The target was an antitoxin Xre/MbcA/ParS-like toxin-binding domain-containing protein from Dyella.

Target sequence: MRFQDVGTELAQINALRDDVMERAFVSLEQRHGTLAAMLVQSLGDRQRAVRWMCRHQNAFGGRTAYELISGGEEDAVWDEIALMGDVPVAARLNSVRMAY

Starting minibinder: SGKQEKKLKKAYKELAALAKVVAKKYKKSKSPKKRLRYAIMYGQLQRKLAKILKALAKGEPARILRKVVKYMRRFRAKVLKAFS

Predicted complex (target, then binder):
């Protein structure tokens, strides 16, 4: 592999990953709509929820939330969502976005 | 589902009352930092109220309503803790 091709090939892989993550979340919204809605609300952003569902998490023994749901452990995902409910949010979030 | 619906309606009333308290604290506060915090908390409360109404209207099964009730109770506790 030429070093000049690495960035292009990594971009293609990232695009495929983003597509899988989005399609999985659309399926979650269709099949587990209330869970998806509560997750988006708890994180404040749909894209954060898309990524959160795909993270390997210590709370899930290194598994993703999708792996838990497919294995019948939806309750554990709900319990984790309940722990991350809002209050407080960092007061500097809007300032950081504006100060770029 | 009737039992869990009653609990969710109770959670709605409790969170609506907290939203009024937060709005009063916002109006009385002169600190820019406290005003921002209360505005953020008020937004969170309004979004939770909307989700409760949606869950009630959707006719979710009792097992899902129970999970929403647990979520809202934990959120309410976090709001109350933020006042102490």
């Amino acid at each position: 592999m030429r070093f000049q091709d690495v960035g292009t090939e990594l971009a293609q892989i990232n695009a495929l990953r983003d597509d899988v993550m989005e399609r999985a979340f659309v399926s979650l919204e269709q099949r587990h709509g209330t869970l998806a809605a509560m997750l988006v609300q708890s994180l404040g952003d749909r894209q954060r929820a898309v990524r959160w569902m795909c993270r390997h998490q210590n709370a899930f023994g290194g598994r993703t939330a999708y792996e838990l749901i497919s294995g019948g452990e939806e309750d554990a995902v709900w319990d984790e969502i309940a722990l991350m409910g809002d209050v407080p949010v960092a007061a500097r979030l809007n300032s950081v976005r504006m100060a770029y | 589902s009737g039992k869990q619906e009653k609990k969710l309606k109770k959670a709605y009333k409790e969170l609506a009352a907290l939203a009024k308290v937060v709005a009063k604290k916002y109006k009385k506060s002169k600190s820019p930092k406290k005003r921002l915090r209360y505005a953020i908390m008020y937004g969170q409360l309004q979004r939770k109220l909307a989700k409760i109404l949606k869950a009630l209207a959707k006719g979710e099964p009792a097992r899902i309503l129970r999970k929403v009730v647990k979520y809202m109770r934990r959120f309410r506790a976090k709001v109350l803790k933020a006042f102490s």

Binding was never measured; all structures and outcomes described here are computational predictions.

The first trial, I64A, shortened a side chain on binder helix 3 that rested against target T34. Introduced into the binder, it lowered predicted affinity, and the starting design remained the parent, the best design so far and the basis for the next trial. The variant could not be placed reliably on the target; alanine was probably too short to cover T34.

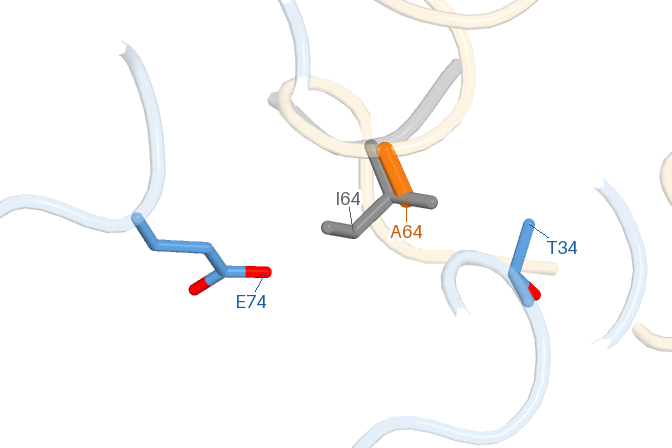
I64A near target T34 and E74, overlaid on the parent's pose, with the old side chain gray, the new one orange and target residues blue. Only one of the repeated predictions is pictured each time, with dashes for its possible hydrogen bonds; the description keeps to bonds found in a majority of the models.

V21K+E60L changed a helix 1 valine with no steady target contact and a loop glutamate hydrogen-bonded to target T34. Modelled binding moved downward, and the complex was poorly defined. Leucine cannot make that hydrogen bond, although the new lysine may also have disturbed the binder's fold.

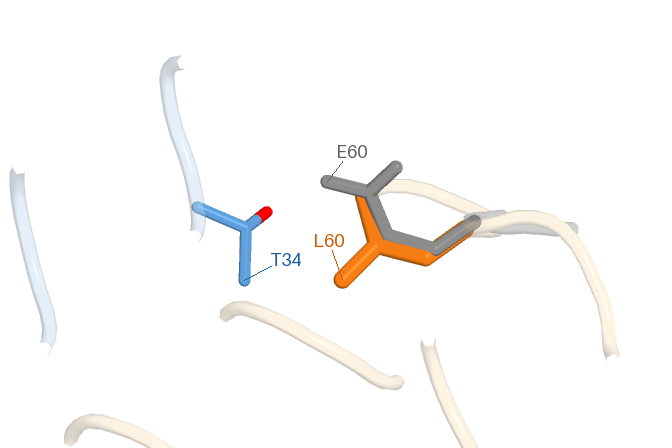
E60L beside target T34, overlaid on the parent's pose.

Y71W+K78I altered helix 3, where Y71 lay among target M38, S42, I81 and A82 and hydrogen-bonded to S42, while K78 bonded to the target backbone at L83 and G85. The change hurt predicted binding. No dependable arrangement emerged, perhaps because tryptophan crowded the site or isoleucine gave up the backbone bonds.

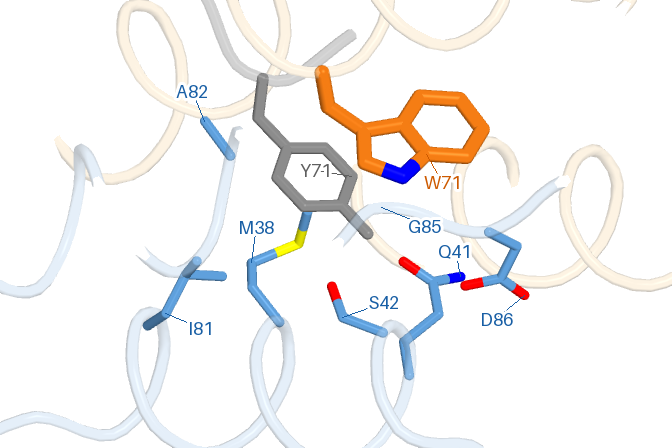
Y71W among target M38, S42, I81 and A82, overlaid on the parent's pose.

M72I replaced a helix 3 methionine touching target M38. Judged against the parent, it conferred diminished binding in the model and left the docking uncertain. A shorter, branched side chain may have lacked methionine's reach and flexibility.

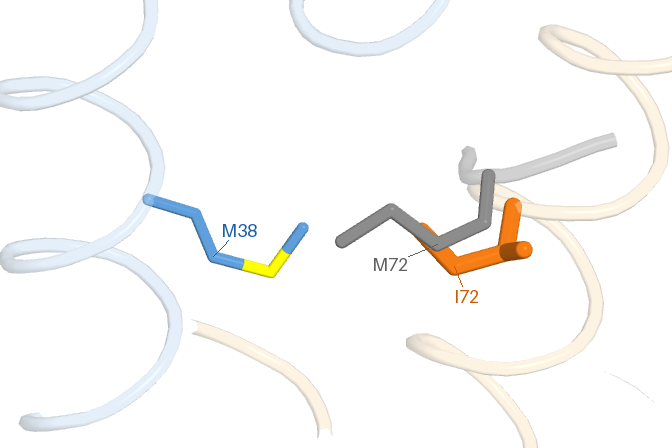
M72I beside target M38.

V68W enlarged a helix 3 residue lying against target W78. The mutation compromised predicted affinity. Its contacts could not be assigned with confidence, but tryptophan was plausibly too bulky for the space that valine filled.

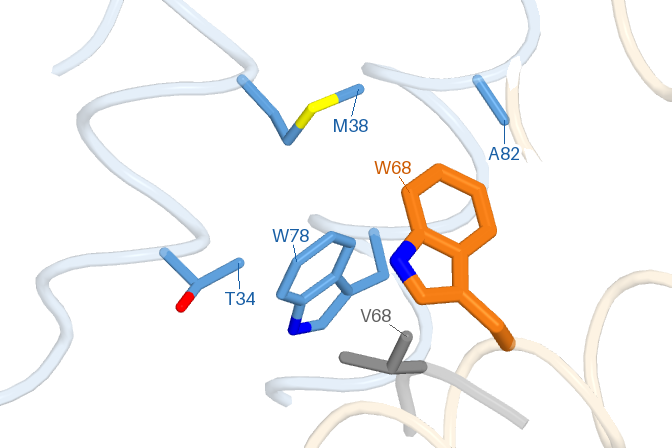
V68W with target T34, M38, W78 and A82.

L36F+R47K altered helix 2, where L36 grazed target A91, and R47 contacted target Q41 and formed a salt bridge with target D86. Computed binding fell, and the binder's position became unclear. Either the added ring or the shorter cation could have been responsible.

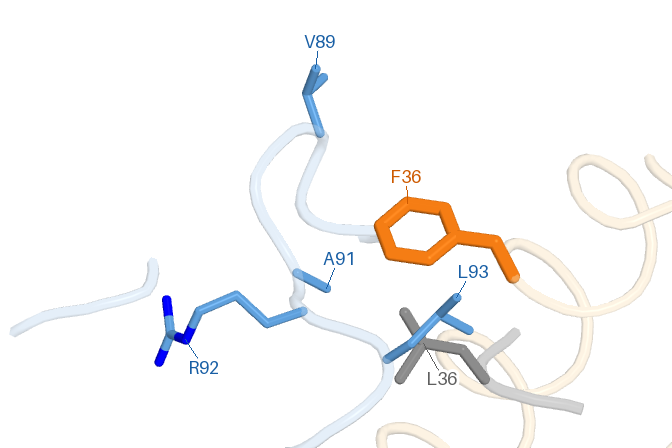
L36F near target V89, A91, R92 and L93.

K51N+E60Y replaced the helix 2 lysine lying across target M38 and Q41, along with the loop glutamate bonded to target T34. The pair was predicted to hurt binding and yielded no trustworthy complex. Asparagine probably offered M38 less nonpolar surface, though the tyrosine may have contributed.

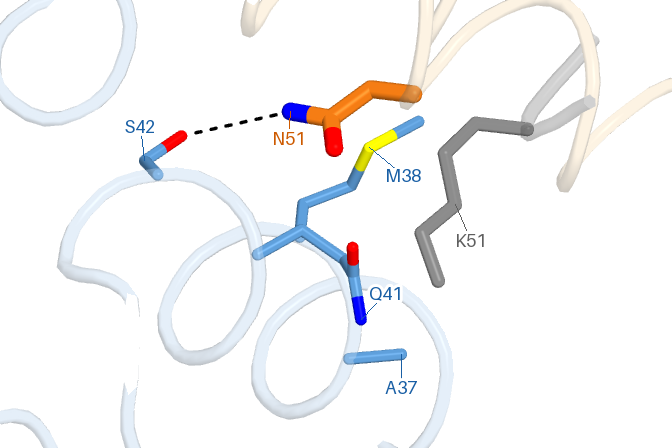
K51N with target A37, M38, Q41 and S42.

K70F exchanged a helix 3 lysine that was salt-bridged to target D79. Against the parent, it conferred weaker predicted binding. The binding mode was unresolved, but a neutral ring would presumably have left D79 without its partner.

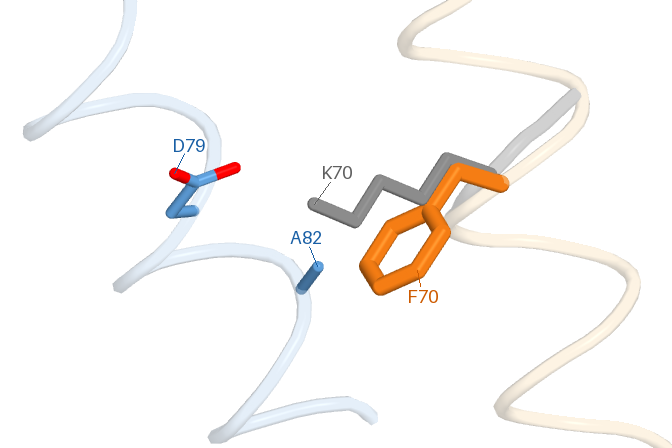
K70F near target D79 and A82, overlaid on the parent's pose.

K51F+K67H changed the lysine over target M38 and Q41 and a helix 3 lysine that paired with target D75 and touched target W78. Together they greatly improved predicted affinity, and the variant became the parent. F51 covered target T34, A37, M38 and Q41, while H67 hydrogen-bonded to D75 and stayed against W78. Binder R66 also gained a salt bridge to D75, and binder V68 reached M38. The phenyl ring likely suited this largely nonpolar helical patch, and histidine offered both a polar group and a flat surface, but neither mutation was tested alone.

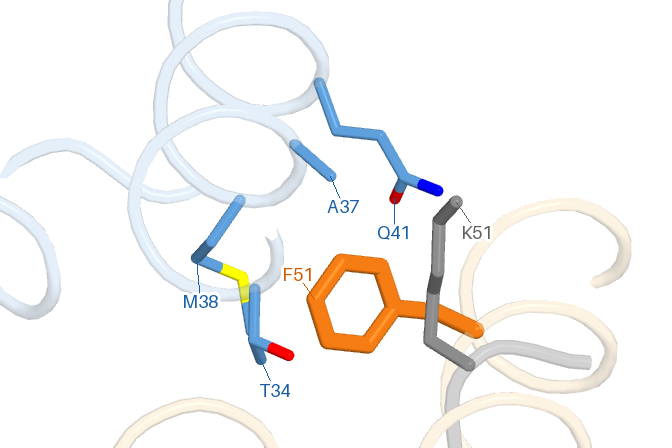
K51F with target T34, A37, M38 and Q41.

E60Y was next made singly, at the loop position hydrogen-bonded to target T34. Per the model, binding moved downward from the new parent. Y60 leaned on T34 without a hydrogen bond, F51 lost that same threonine, and the R66 salt bridge disappeared. New contacts from binder K48 and Y71 to target Q41 apparently did not compensate.

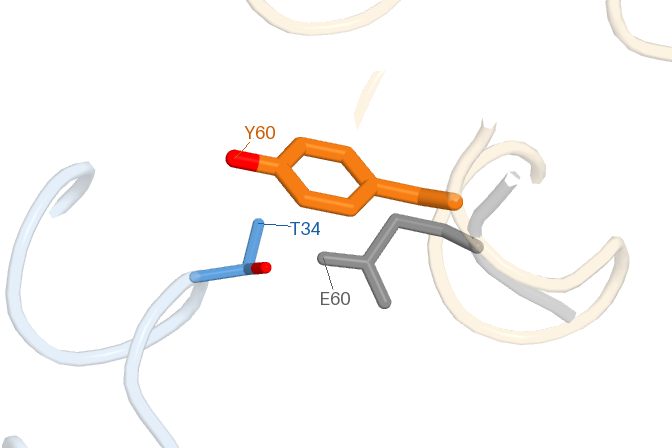
E60Y beside target T34.

Y71F+R74F removed the hydroxyl bonded to target S42 and replaced a helix 3 arginine resting on target A82 and L83. The change severely hurt predicted binding, and no credible placement was found. The missing hydroxyl, a rigid nonpolar ring at position 74, or both may have been the cause.

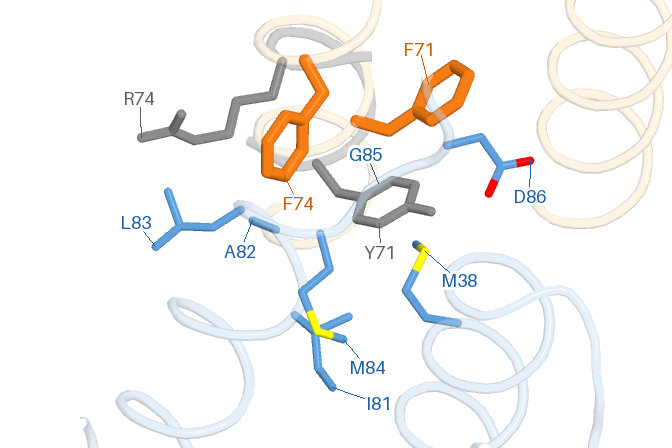
Y71F+R74F near target M38, I81, A82 and L83, overlaid on the parent's pose.

K48E+K58R changed two helix 2 lysines: K48 bonded to target Q41 and D86, whereas K58 only brushed target G33 and T34. Compared with the parent, the pair conferred diminished computed binding. Both new residues made only marginal contact, and binder Y71, F75 and K78 lost interactions with target S42, D86 and L83, respectively. Charge reversal beside D86 seemed the likelier cause.

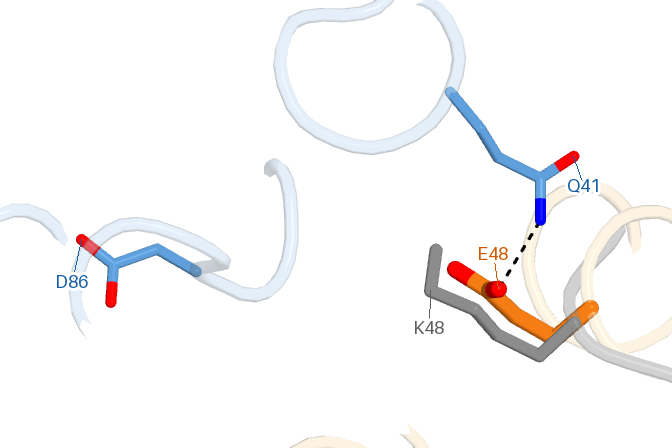
K48E with target Q41 and D86.

G43K+R47Q replaced a helix 2 glycine lacking steady target contact and the arginine that engaged target Q41 and D86. Predicted affinity was roughly conserved, and the parent was kept. K43 found no stable partner and Q47 merely skimmed Q41. The arginine's salt bridge thus appeared dispensable, possibly because binder K48 still paired with D86.

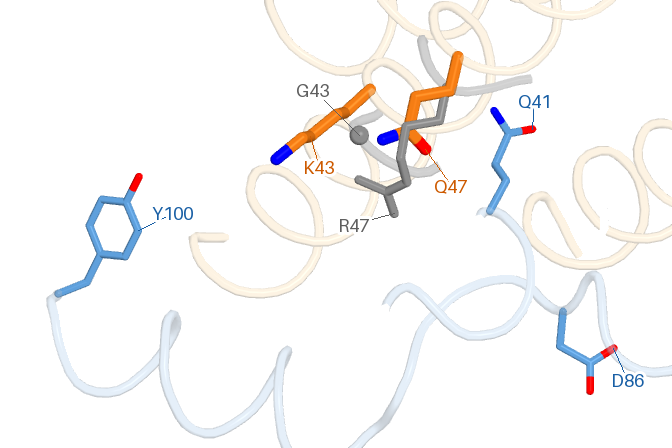
G43K+R47Q with target Q41, D86 and Y100.

R74H changed only the arginine over target A82 and L83. Modelled binding moved neither clearly up nor down, and the mutation was not carried forward. Histidine retained A82 but not L83, suggesting that the latter contact mattered little.

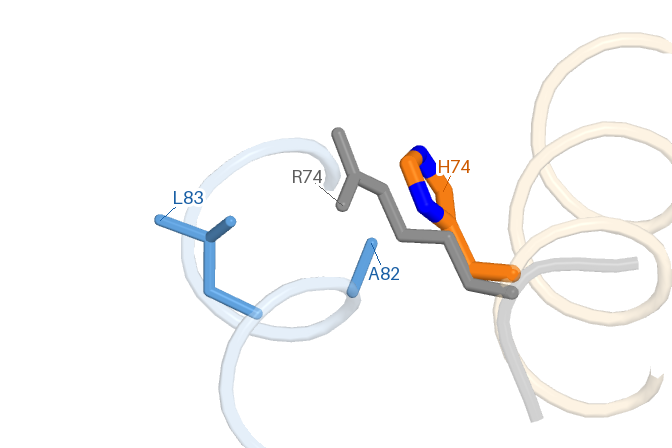
R74H beside target A82 and L83.

R74F+F75K replaced the same arginine and its neighbour, a phenylalanine lying against target D86. The change hurt predicted binding badly, leaving no well-defined complex. Lysine might have been expected to suit D86, but aromatic packing may have mattered more. R74F was, however, common to both large losses, so its role could not be separated.

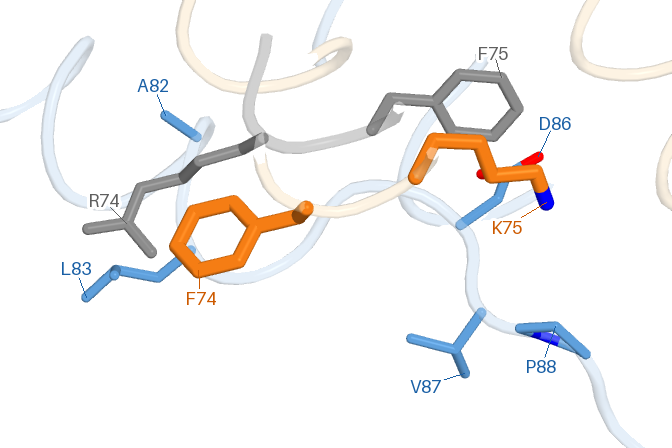
R74F+F75K near target A82, L83, D86 and V87, overlaid on the parent's pose.

Q44Y replaced a helix 2 glutamine that touched target D86 and hydrogen-bonded to the backbone of target V87. Judged against the parent, it conferred improved predicted binding and was retained. Y44 settled on target P88 and V89, while binder R37 and M41 reached target L93 and binder I40 met target R92. The ring probably matched the nonpolar proline and valine and helped seat this target helix along helix 2, outweighing the lost backbone bonds from binder Q44 to V87 and from binder K78 to target L83.

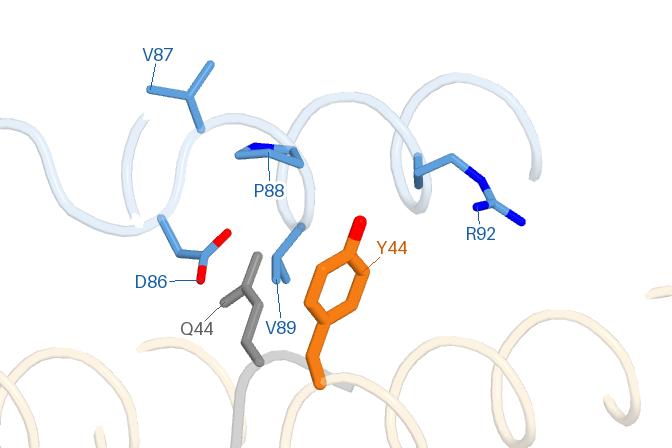
Q44Y with target D86, V87, P88, V89 and R92.

The best design carried Q44Y+K51F+K67H. It was predicted to bind far better than the start, with a confidently modelled interface.

Final sequence: SGKQEKKLKKAYKELAALAKVVAKKYKKSKSPKKRLRYAIMYGYLQRKLAFILKALAKGEPARILRHVVKYMRRFRAKVLKAFS

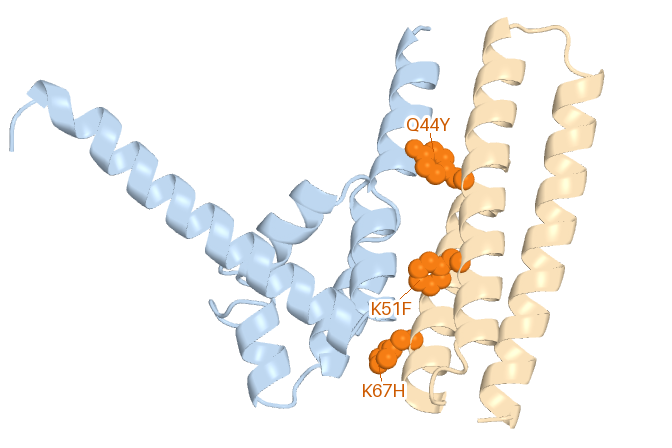
The final complex, with the target pale blue, the binder pale orange and the side chains changed by Q44Y+K51F+K67H as orange spheres.

Overall, the predictions favored aromatic residues on binder helix 2 over two nonpolar target patches: phenylalanine at 51 against T34, A37 and M38, and tyrosine at 44 against P88 and V89. On helix 3, they favored histidine at 67, tested only with F51, beside target D75 and W78. The binder's I64, V68, Y71 and M72 were best left at their original size and shape, and F75 was best kept aromatic, although the evidence at 71 and 75 came from paired mutations.

Around this core, the model preferred lysines at binder 48 and 70 opposite target D86 and D79, and glutamate at 60 for the hydrogen bond to target T34. Binder position 74 accepted arginine or histidine, and 43 and 47 tolerated lysine and glutamine together. The predictions argued against trimming position 64, placing tryptophan at 68 or 71, putting an acid beside target D86, and exchanging the charged residues at 60, 70, 74 or 78 for hydrophobic ones, with 48, 74 and 78 implicated only in combinations.